Reading a nanobody's contacts with a PASTA domain, one mutation at a time

The surface this binder covers is mostly greasy and runs along one edge of a small domain: the first strand with the loops on either side of it, one face of a helix built largely from small residues, and a proline-containing loop nearby. The target is a PASTA domain-containing protein from Mycolicibacterium, and the sequence may be only one domain of it. PASTA domains are best known from bacterial cell-wall enzymes and kinases. The binder is a nanobody, a single antibody domain that makes contact through three loops, CDR1, CDR2 and CDR3.

The target's sequence is: MLFAMPDITGMFWAEAEQVLGAAGWSGSVVKEPDVAAGEYSANQIAFQSPAPGQPVEATTKITVRFAQ

The starting nanobody's sequence is: QVQLQESGGGLVQAGGSLRLSCAASGHGFSSYSMGWFRQAPGKEREFVGAIIGNGRFTSYADSVKDRFTISRDNAKNTVYLEMNNLKPEDTAVYYCAADRLPGIIMLEPEAYDYWGQGTQVTVSS

Folding the sequences together gives this model.
């Protein structure tokens, strides 16, 4: 199972988790420290790794930073 | 269920351009991610690129990145592949495919539920 990493910035985690889970992702998530909101609202995803378009497998570790 | 039909293939010189279309019949087109795959003689079907249901995200194979562009028109139930700066190694049958996960781009052909019959693209040197 291999899919392109979606652009999850601007989503809340619940939405991102549902999208990733529907593709078969069951890996771990790492939360790094929050960032200034910028263009996002509080608690939206402002940063992601892997970047959009990168290949993702079921166990790929996904890193996020939320907007303050 | 959706039926898919590609068009726009043909013979083109290296460096040239072609635009492929894939018309979908049925309803719920925006509920599908749409992919383009290609298969050269003696090779496996390979991912070219895809676009999610709402059109906001695209992904491309490295070999075609910056040369190919995918777009969709959900009002016309059509997805397009605009191919520029074509090379002889782009020669293949190009297939349109639909996947029932509208928010994700699956990279493997086995994940796609519906397929067109293909259109031949031939790039001469």
């Amino acid at each position: 199972m291999l899919f392109a990493m979606p652009d999850i910035t601007g989503m809340f985690w619940a939405e991102a988790e549902q999208v990733l889970g529907a593709a078969g992702w069951s890996g771990s998530v790492v939360k790094e420290p929050d960032v200034a909101a910028g263009e996002y609202s509080a608690n939206q995803i402002a940063f992601q790794s892997p970047a959009p378009g990168q290949p993702v497998e079921a166990t790929t570790k996904i890193t996020v930073r939320f907007a303050q | 269920q959706v039926q898919l039909q590609e068009s726009g293939g043909g013979l083109v010189q290296a460096g040239g351009s072609l635009r492929l279309s894939c018309a979908a019949s049925g309803h719920g087109f925006s509920s599908y991610s749409m992919g383009w795959f290609r298969q050269a003689p003696g090779k496996e079907r390979e991912f070219v690129g895809a676009i999610i249901g709402n059109g906001r995200f695209t992904s491309y194979a490295d070999s075609v990145k910056d040369r190919f562009t995918i777009s969709r028109d959900n009002a016309k139930n059509t997805v397009y592949l605009e191919m520029n700066n074509l090379k002889p190694e782009d020669t293949a049958v190009y297939y349109c495919a639909a996947d029932r996960l509208p928010g994700i781009i699956m990279l493997e052909p086995e994940a796609y539920d519906y397929w067109g019959q293909g259109t031949q693209v031939t790039v001469s040197s």

Residues are numbered sequentially along each chain, not by an antibody scheme. The structures and the effects alike are computed: each ranking comes from a model's score of the predicted interface, and no experiment has confirmed any of them.

In the starting model, CDR3 does most of the work. The binder's I105 and L107 form backbone-to-backbone hydrogen bonds with the target's A4 and L2, and their side chains rest on the same stretch. The binder's E108 uses its side chain to hydrogen-bond the backbone of the target's L2. The binder's I104 reaches the target's F3, P6, V19 and A23, L101 touches the target's A22, and M106 lies against the target's M1 and F3. From CDR2, the binder's F57 meets the target's M5, P6 and P52. This design is the first incumbent, the one each new variant has to beat.

What happens if the flexible CDR3 side chain at 106 becomes a large aromatic one, M106W? The variant is expected to be a stronger binder, and it becomes the incumbent. M106 touches the target's M1 and F3; W106 keeps both and adds L2 and A23. Elsewhere, the binder's A111 gains contact with the target's M1, while L101 loses A22 and I104 loses P6. A likely reason for the gain is that the broad indole ring covers more of this nonpolar patch than methionine can.

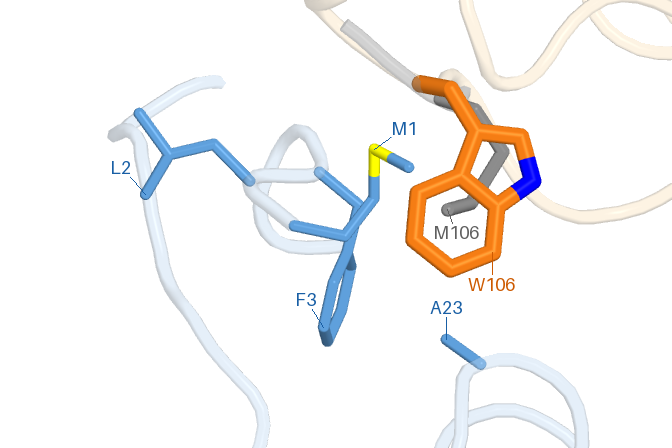
M106W in close-up, with the old side chain in gray, the new one in orange and the target's M1, L2, F3 and A23 in blue. In every panel, a dashed line is a polar contact in that particular model; a bond that most other predictions lack is treated as absent in the text.

Now take two CDR3 mutations together, G103V and A111G. What does the pair do? It ranks higher than the incumbent and replaces it. G103 has no side chain and only grazes the target's V19, whereas V103 rests firmly against it. At 111, the change to glycine reduces a contact with the target's M1 to a light one, and W106 gives up the target's L2. The new contact between two valines is a plausible source of the gain, but the mutations come together, so neither can be given the credit.

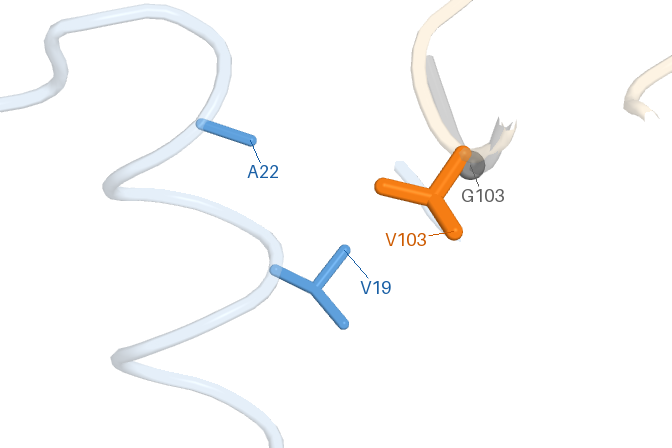
G103V in close-up, with the target's V19 and A22.

Can CDR2 take a hydroxyl group on its aromatic ring, F57Y, while the acid at 108 in CDR3 is shortened, E108D? The pair is predicted to be very harmful, and the incumbent stays. Before the change, F57 sits on the target's P6, D7 and P52, and E108 rests on the target's M1. Afterwards the model cannot place either new side chain with confidence, so there are no new contacts to interpret. Tyrosine's added polar group may suit a proline-lined pocket less well than plain phenylalanine, but this variant cannot separate that from the effect at 108.

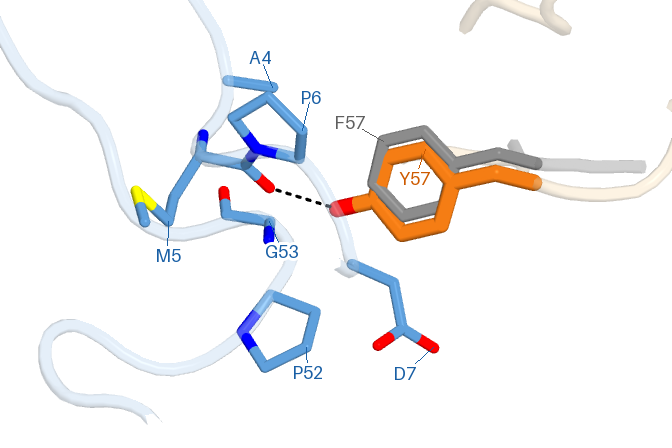
F57Y in close-up, with the target's A4, M5, P6, D7, P52 and G53.

Suppose W106 becomes proline, W106P, and the nearby acid in CDR3 turns basic, E110K. How does this variant fare? It is far inferior by the score, and the incumbent is kept. W106 had been lying on the target's M1, F3 and A23, while E110 only brushed M1. Neither replacement is placed confidently. Proline has no aromatic surface to offer and also stiffens the chain, which may be costly in the middle of a contacting loop. The charge reversal at 110 could contribute too, and the pair leaves the shares unknown.

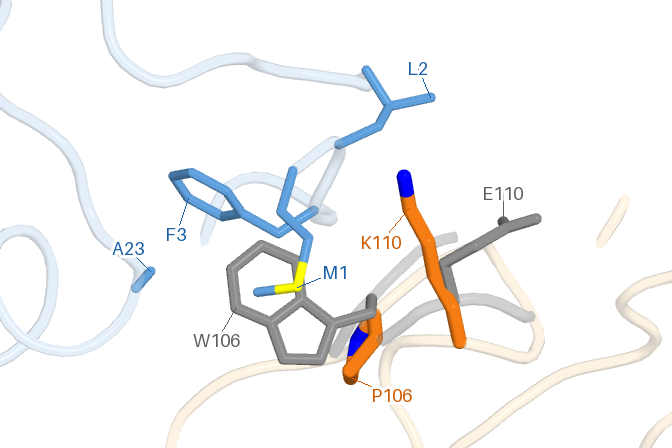
W106P and E110K in close-up, with the target's M1, L2, F3 and A23.

What if two neighbouring CDR3 side chains are both trimmed, I104A and W106L? The variant is expected to be a much weaker binder and is not carried forward. In the incumbent, I104 fills a space among the target's F3, V19, A22 and A23, and W106 covers M1, F3 and A23. The model gives no reliable position for either replacement. Both new side chains are smaller than the old ones, so lost nonpolar surface is a reasonable explanation, though how much belongs to each position stays open.

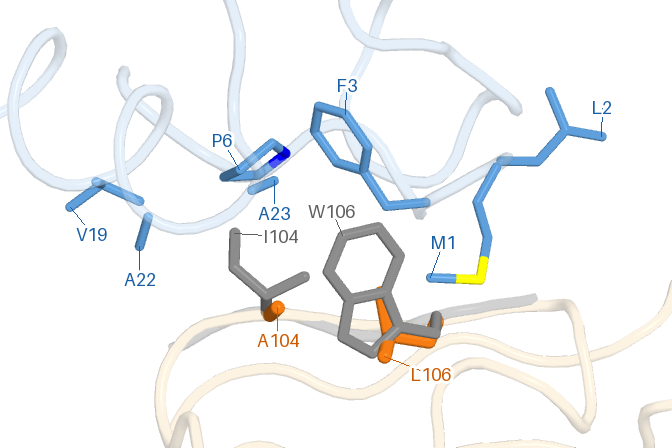
I104A and W106L laid onto the earlier design's pose, with the target's M1, L2, F3, P6, V19, A22 and A23.

Consider the start of CDR3, where D99S removes a charge and L101V shortens an aliphatic side chain. Is the pair helpful? It is predicted to be helpful, and this variant is the new incumbent. Residue 99 has no steady contact with the target either before or after. At 101, leucine only skims the target's A22, while valine settles against it. The more compact valine may simply fit better beside a small alanine. Still, the contacts say nothing about what D99S contributes, and the two mutations are not separated.

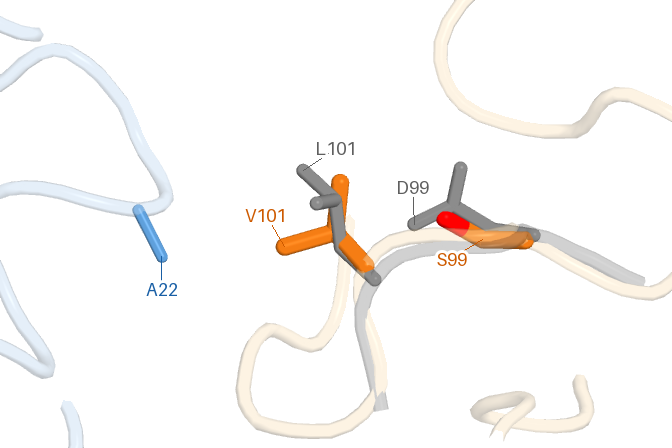
L101V and D99S in close-up, with the target's A22.

Does the acid at 108 need its full length? E108D, made alone, tests this. It is predicted to be harmless, ranking about level with the incumbent, which stays in place. E108 touches the target's M1 and L2, and its side chain hydrogen-bonds the backbone of L2. D108 keeps that hydrogen bond and the contact with M1 but no longer rests on L2. Aspartate carries the same negative charge, one carbon shorter, which probably explains why so little changes.

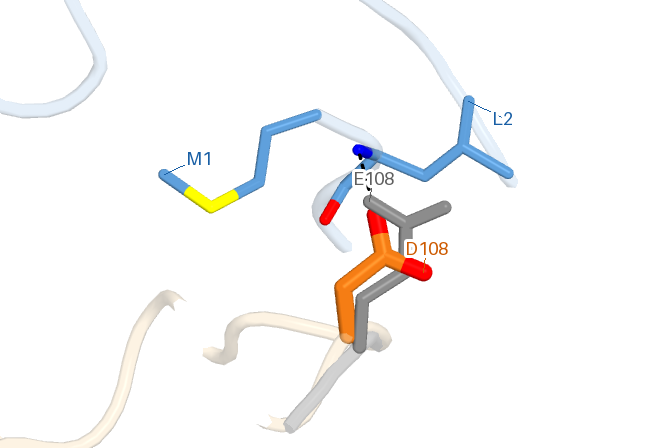
E108D in close-up, with the target's M1 and L2.

Next come two positions that do not steadily touch the target: R56K in CDR2 and Y112W near the end of CDR3. What does changing both do? The variant ranks far lower, so the incumbent survives. The model loses confidence in where both new side chains sit. R56K keeps the positive charge, while Y112W puts in a larger ring, so crowding within the nanobody is one possibility. The contacts themselves do not explain the drop.

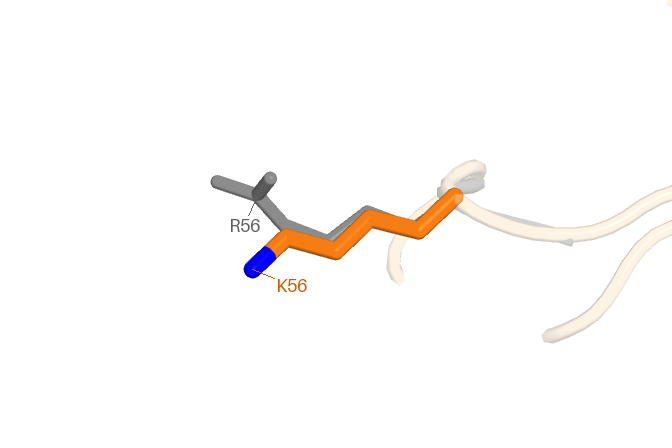
R56K laid onto the earlier design's pose, where no target residue is close enough to be drawn.

What if Y112W is paired with E108D instead? This variant is also far inferior by the score, and the incumbent does not change. The confident placement of E108 against the target's M1 and L2 is lost, and W112 has no dependable position either. E108D alone made almost no difference to this same incumbent, so suspicion falls on Y112W. Y112 never steadily touched the target, so any harm probably arises inside the nanobody, perhaps from the bulkier ring.

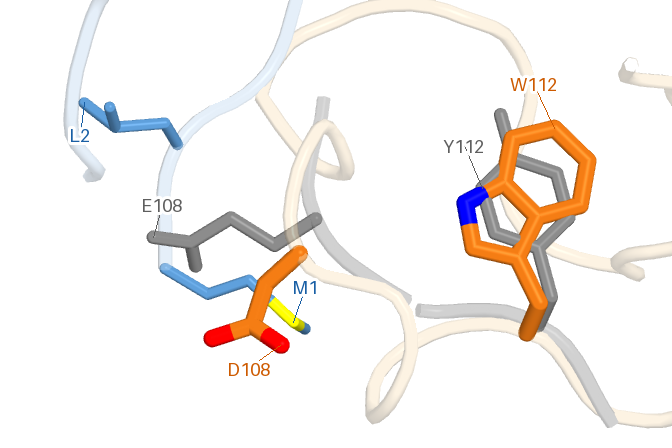
E108D and Y112W laid onto the earlier design's pose, with the target's M1 and L2.

How does the binder respond to M34I in CDR1 together with R56K in CDR2? Its rank barely moves, and the incumbent is retained. None of these side chains, old or new, makes a steady contact with the target. Both swaps are conservative, one nonpolar residue for another and one positive charge for another, which fits the flat result. It also makes R56K a less likely culprit in its earlier pairing with Y112W.

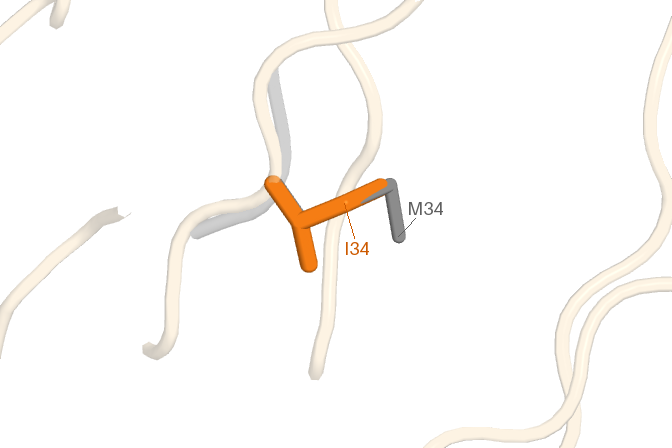
M34I in close-up, where no target residue is close enough to be drawn.

Two mutations now bring leucine to the interface: S59L in CDR2 and I105L in CDR3. What is the effect? The pair is predicted to be very harmful and is set aside. S59 lies only lightly against the target's A4 and G53, while I105 rests on A4 and shares a backbone-to-backbone hydrogen bond with it. Neither leucine is placed with confidence. Leucine at 59 is much bulkier than serine and may crowd this tight spot, but the differently branched side chain at 105 could matter as well.

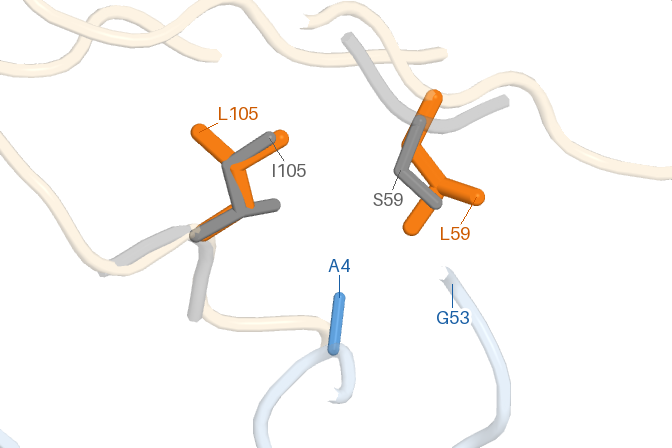
I105L and S59L in close-up, with the target's A4 and G53.

What does R56K do by itself? It is predicted to be harmless, about equal to the incumbent, which remains. Neither the arginine nor the lysine steadily touches the target, and the positive charge is kept, so there is little reason to expect a shift. The result strengthens the case that Y112W was the damaging half of their shared variant.

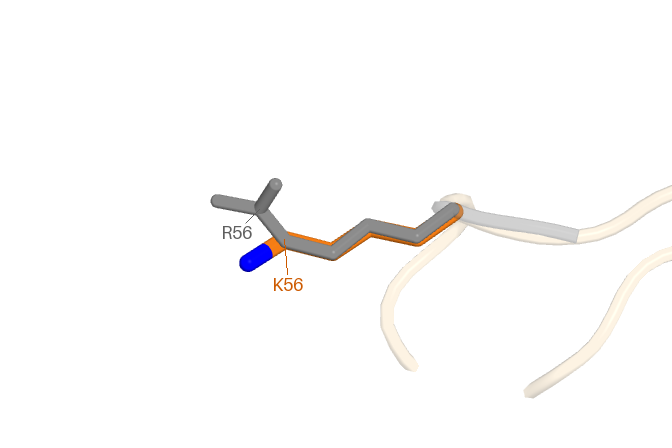
R56K in close-up, where no target residue is close enough to be drawn.

Could the incumbent manage with the original methionine at 106? W106M asks exactly that. The variant is expected to be a much weaker binder, and the tryptophan stays. W106 covers the target's M1, F3 and A23; M106 holds only A23. The changes spread to neighbours: I104 picks up the target's P6 but loses A22, and E108 loses M1. With a single mutation, the drop can be traced to position 106, where the likeliest loss is the wide aromatic surface.

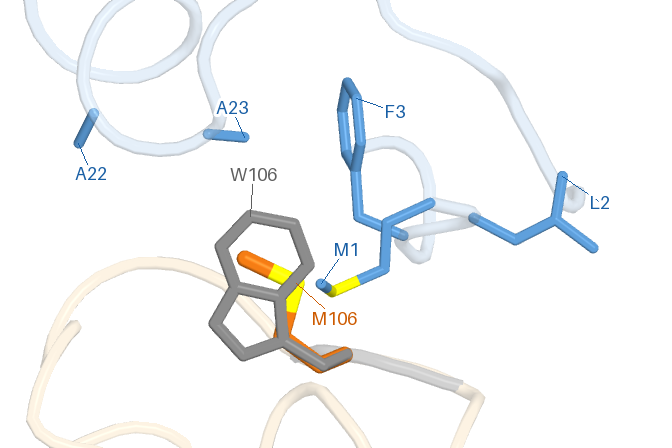
W106M in close-up, with the target's M1, L2, F3, A22 and A23.

Does adding a positive charge in CDR1, S31R, change anything? It ranks about the same, and the incumbent holds. Neither S31 nor R31 makes a steady contact with the target. The long, charged side chain seems to find no partner there, which would explain why it brings neither gain nor harm.

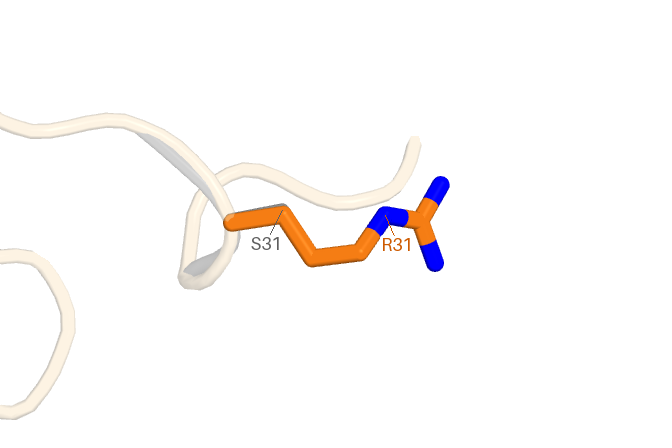
S31R in close-up, where no target residue is close enough to be drawn.

Would a smaller aromatic ring do at 106? Here W106F is tried along with E108D. The variant is inferior by the score, though not drastically so, and the incumbent is kept. F106 still reaches the target's M1, F3 and A23, and D108 keeps its side-chain hydrogen bond to the backbone of L2 while losing its packing there. L107 also loses contact with the target's A4. E108D alone was harmless in this same incumbent, so W106F is the likelier cause, perhaps because phenylalanine offers less surface than tryptophan.

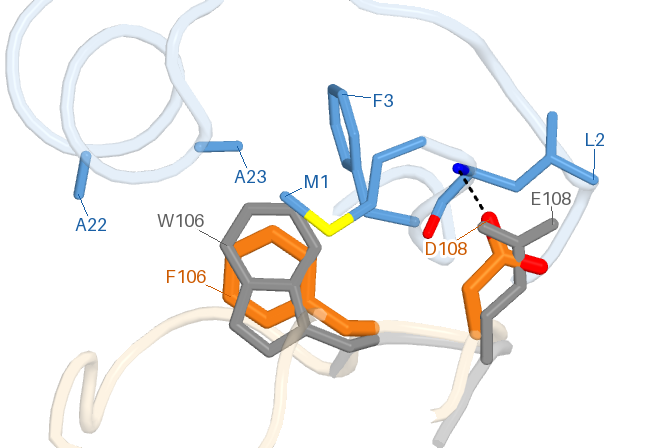
W106F and E108D in close-up, with the target's M1, L2, F3, A22 and A23.

Finally, what if V101L and W106M restore two of the original CDR3 residues at once? The pair ranks far lower and is rejected. L101 still touches the target's A22, and M106 keeps M1 and F3 but loses A23. Further off, F57 loses the target's P6 and D7, and I104 loses A22. W106M alone already did great harm, so it could account for this result, and the effect of V101L cannot be judged.

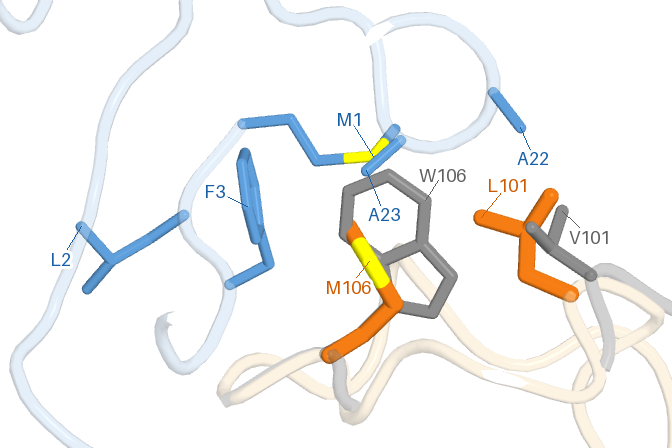
W106M and V101L in close-up, with the target's M1, L2, F3, A22 and A23.

The best design is therefore the incumbent that carries M106W, G103V, A111G, D99S and L101V. It ranks far higher than the starting nanobody, though the model is only moderately confident in its interface.

The best design's sequence is: QVQLQESGGGLVQAGGSLRLSCAASGHGFSSYSMGWFRQAPGKEREFVGAIIGNGRFTSYADSVKDRFTISRDNAKNTVYLEMNNLKPEDTAVYYCAASRVPVIIWLEPEGYDYWGQGTQVTVSS

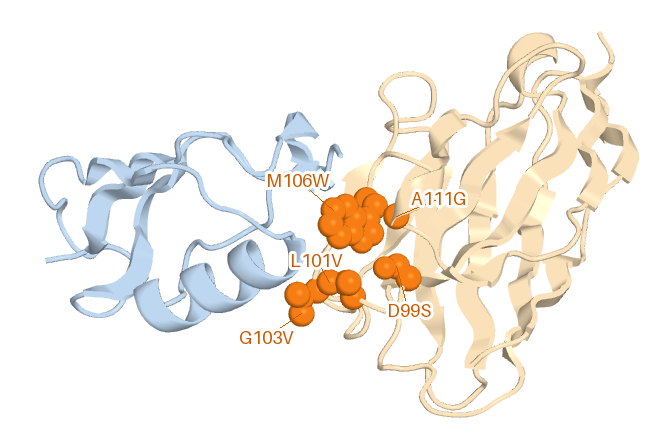
The whole complex of the best design, with the target in pale blue, the binder in pale orange and the side chains that differ from the start as orange spheres.

What does this target want from a binder? The predictions favor a mostly nonpolar CDR3 laid along the target's first strand and reaching its helix. Position 106 gives the clearest lesson: a large aromatic side chain, tryptophan above all, suits the patch formed by the target's M1, F3 and A23. Methionine is predicted to be much worse there. Phenylalanine appears to fall short as well, and leucine and proline did badly, but those three were tested only alongside other mutations.

Around that anchor, aliphatic side chains match the small, greasy helix residues: valine at 101 against the target's A22, valine at 103 against V19, and isoleucine at 104 among F3, V19, A22 and A23. The support for these is less direct, because none was tested alone. I105 and L107 add backbone hydrogen bonds to nonpolar contact. Position 108 favors an acid that can hydrogen-bond the backbone of the target's L2, and either glutamate or aspartate serves. In CDR2, phenylalanine at 57 suits the target's P6, D7 and P52, and the one tyrosine variant, which also carried E108D, fared badly.

The predictions advise against shrinking the side chain at 106 and, more tentatively, against trimming 104, placing leucines at 59 and 105 together, or enlarging Y112, which may matter to the nanobody itself more than to the target. Changes at 31 and 56, away from the contact surface, look harmless but bring no expected gain.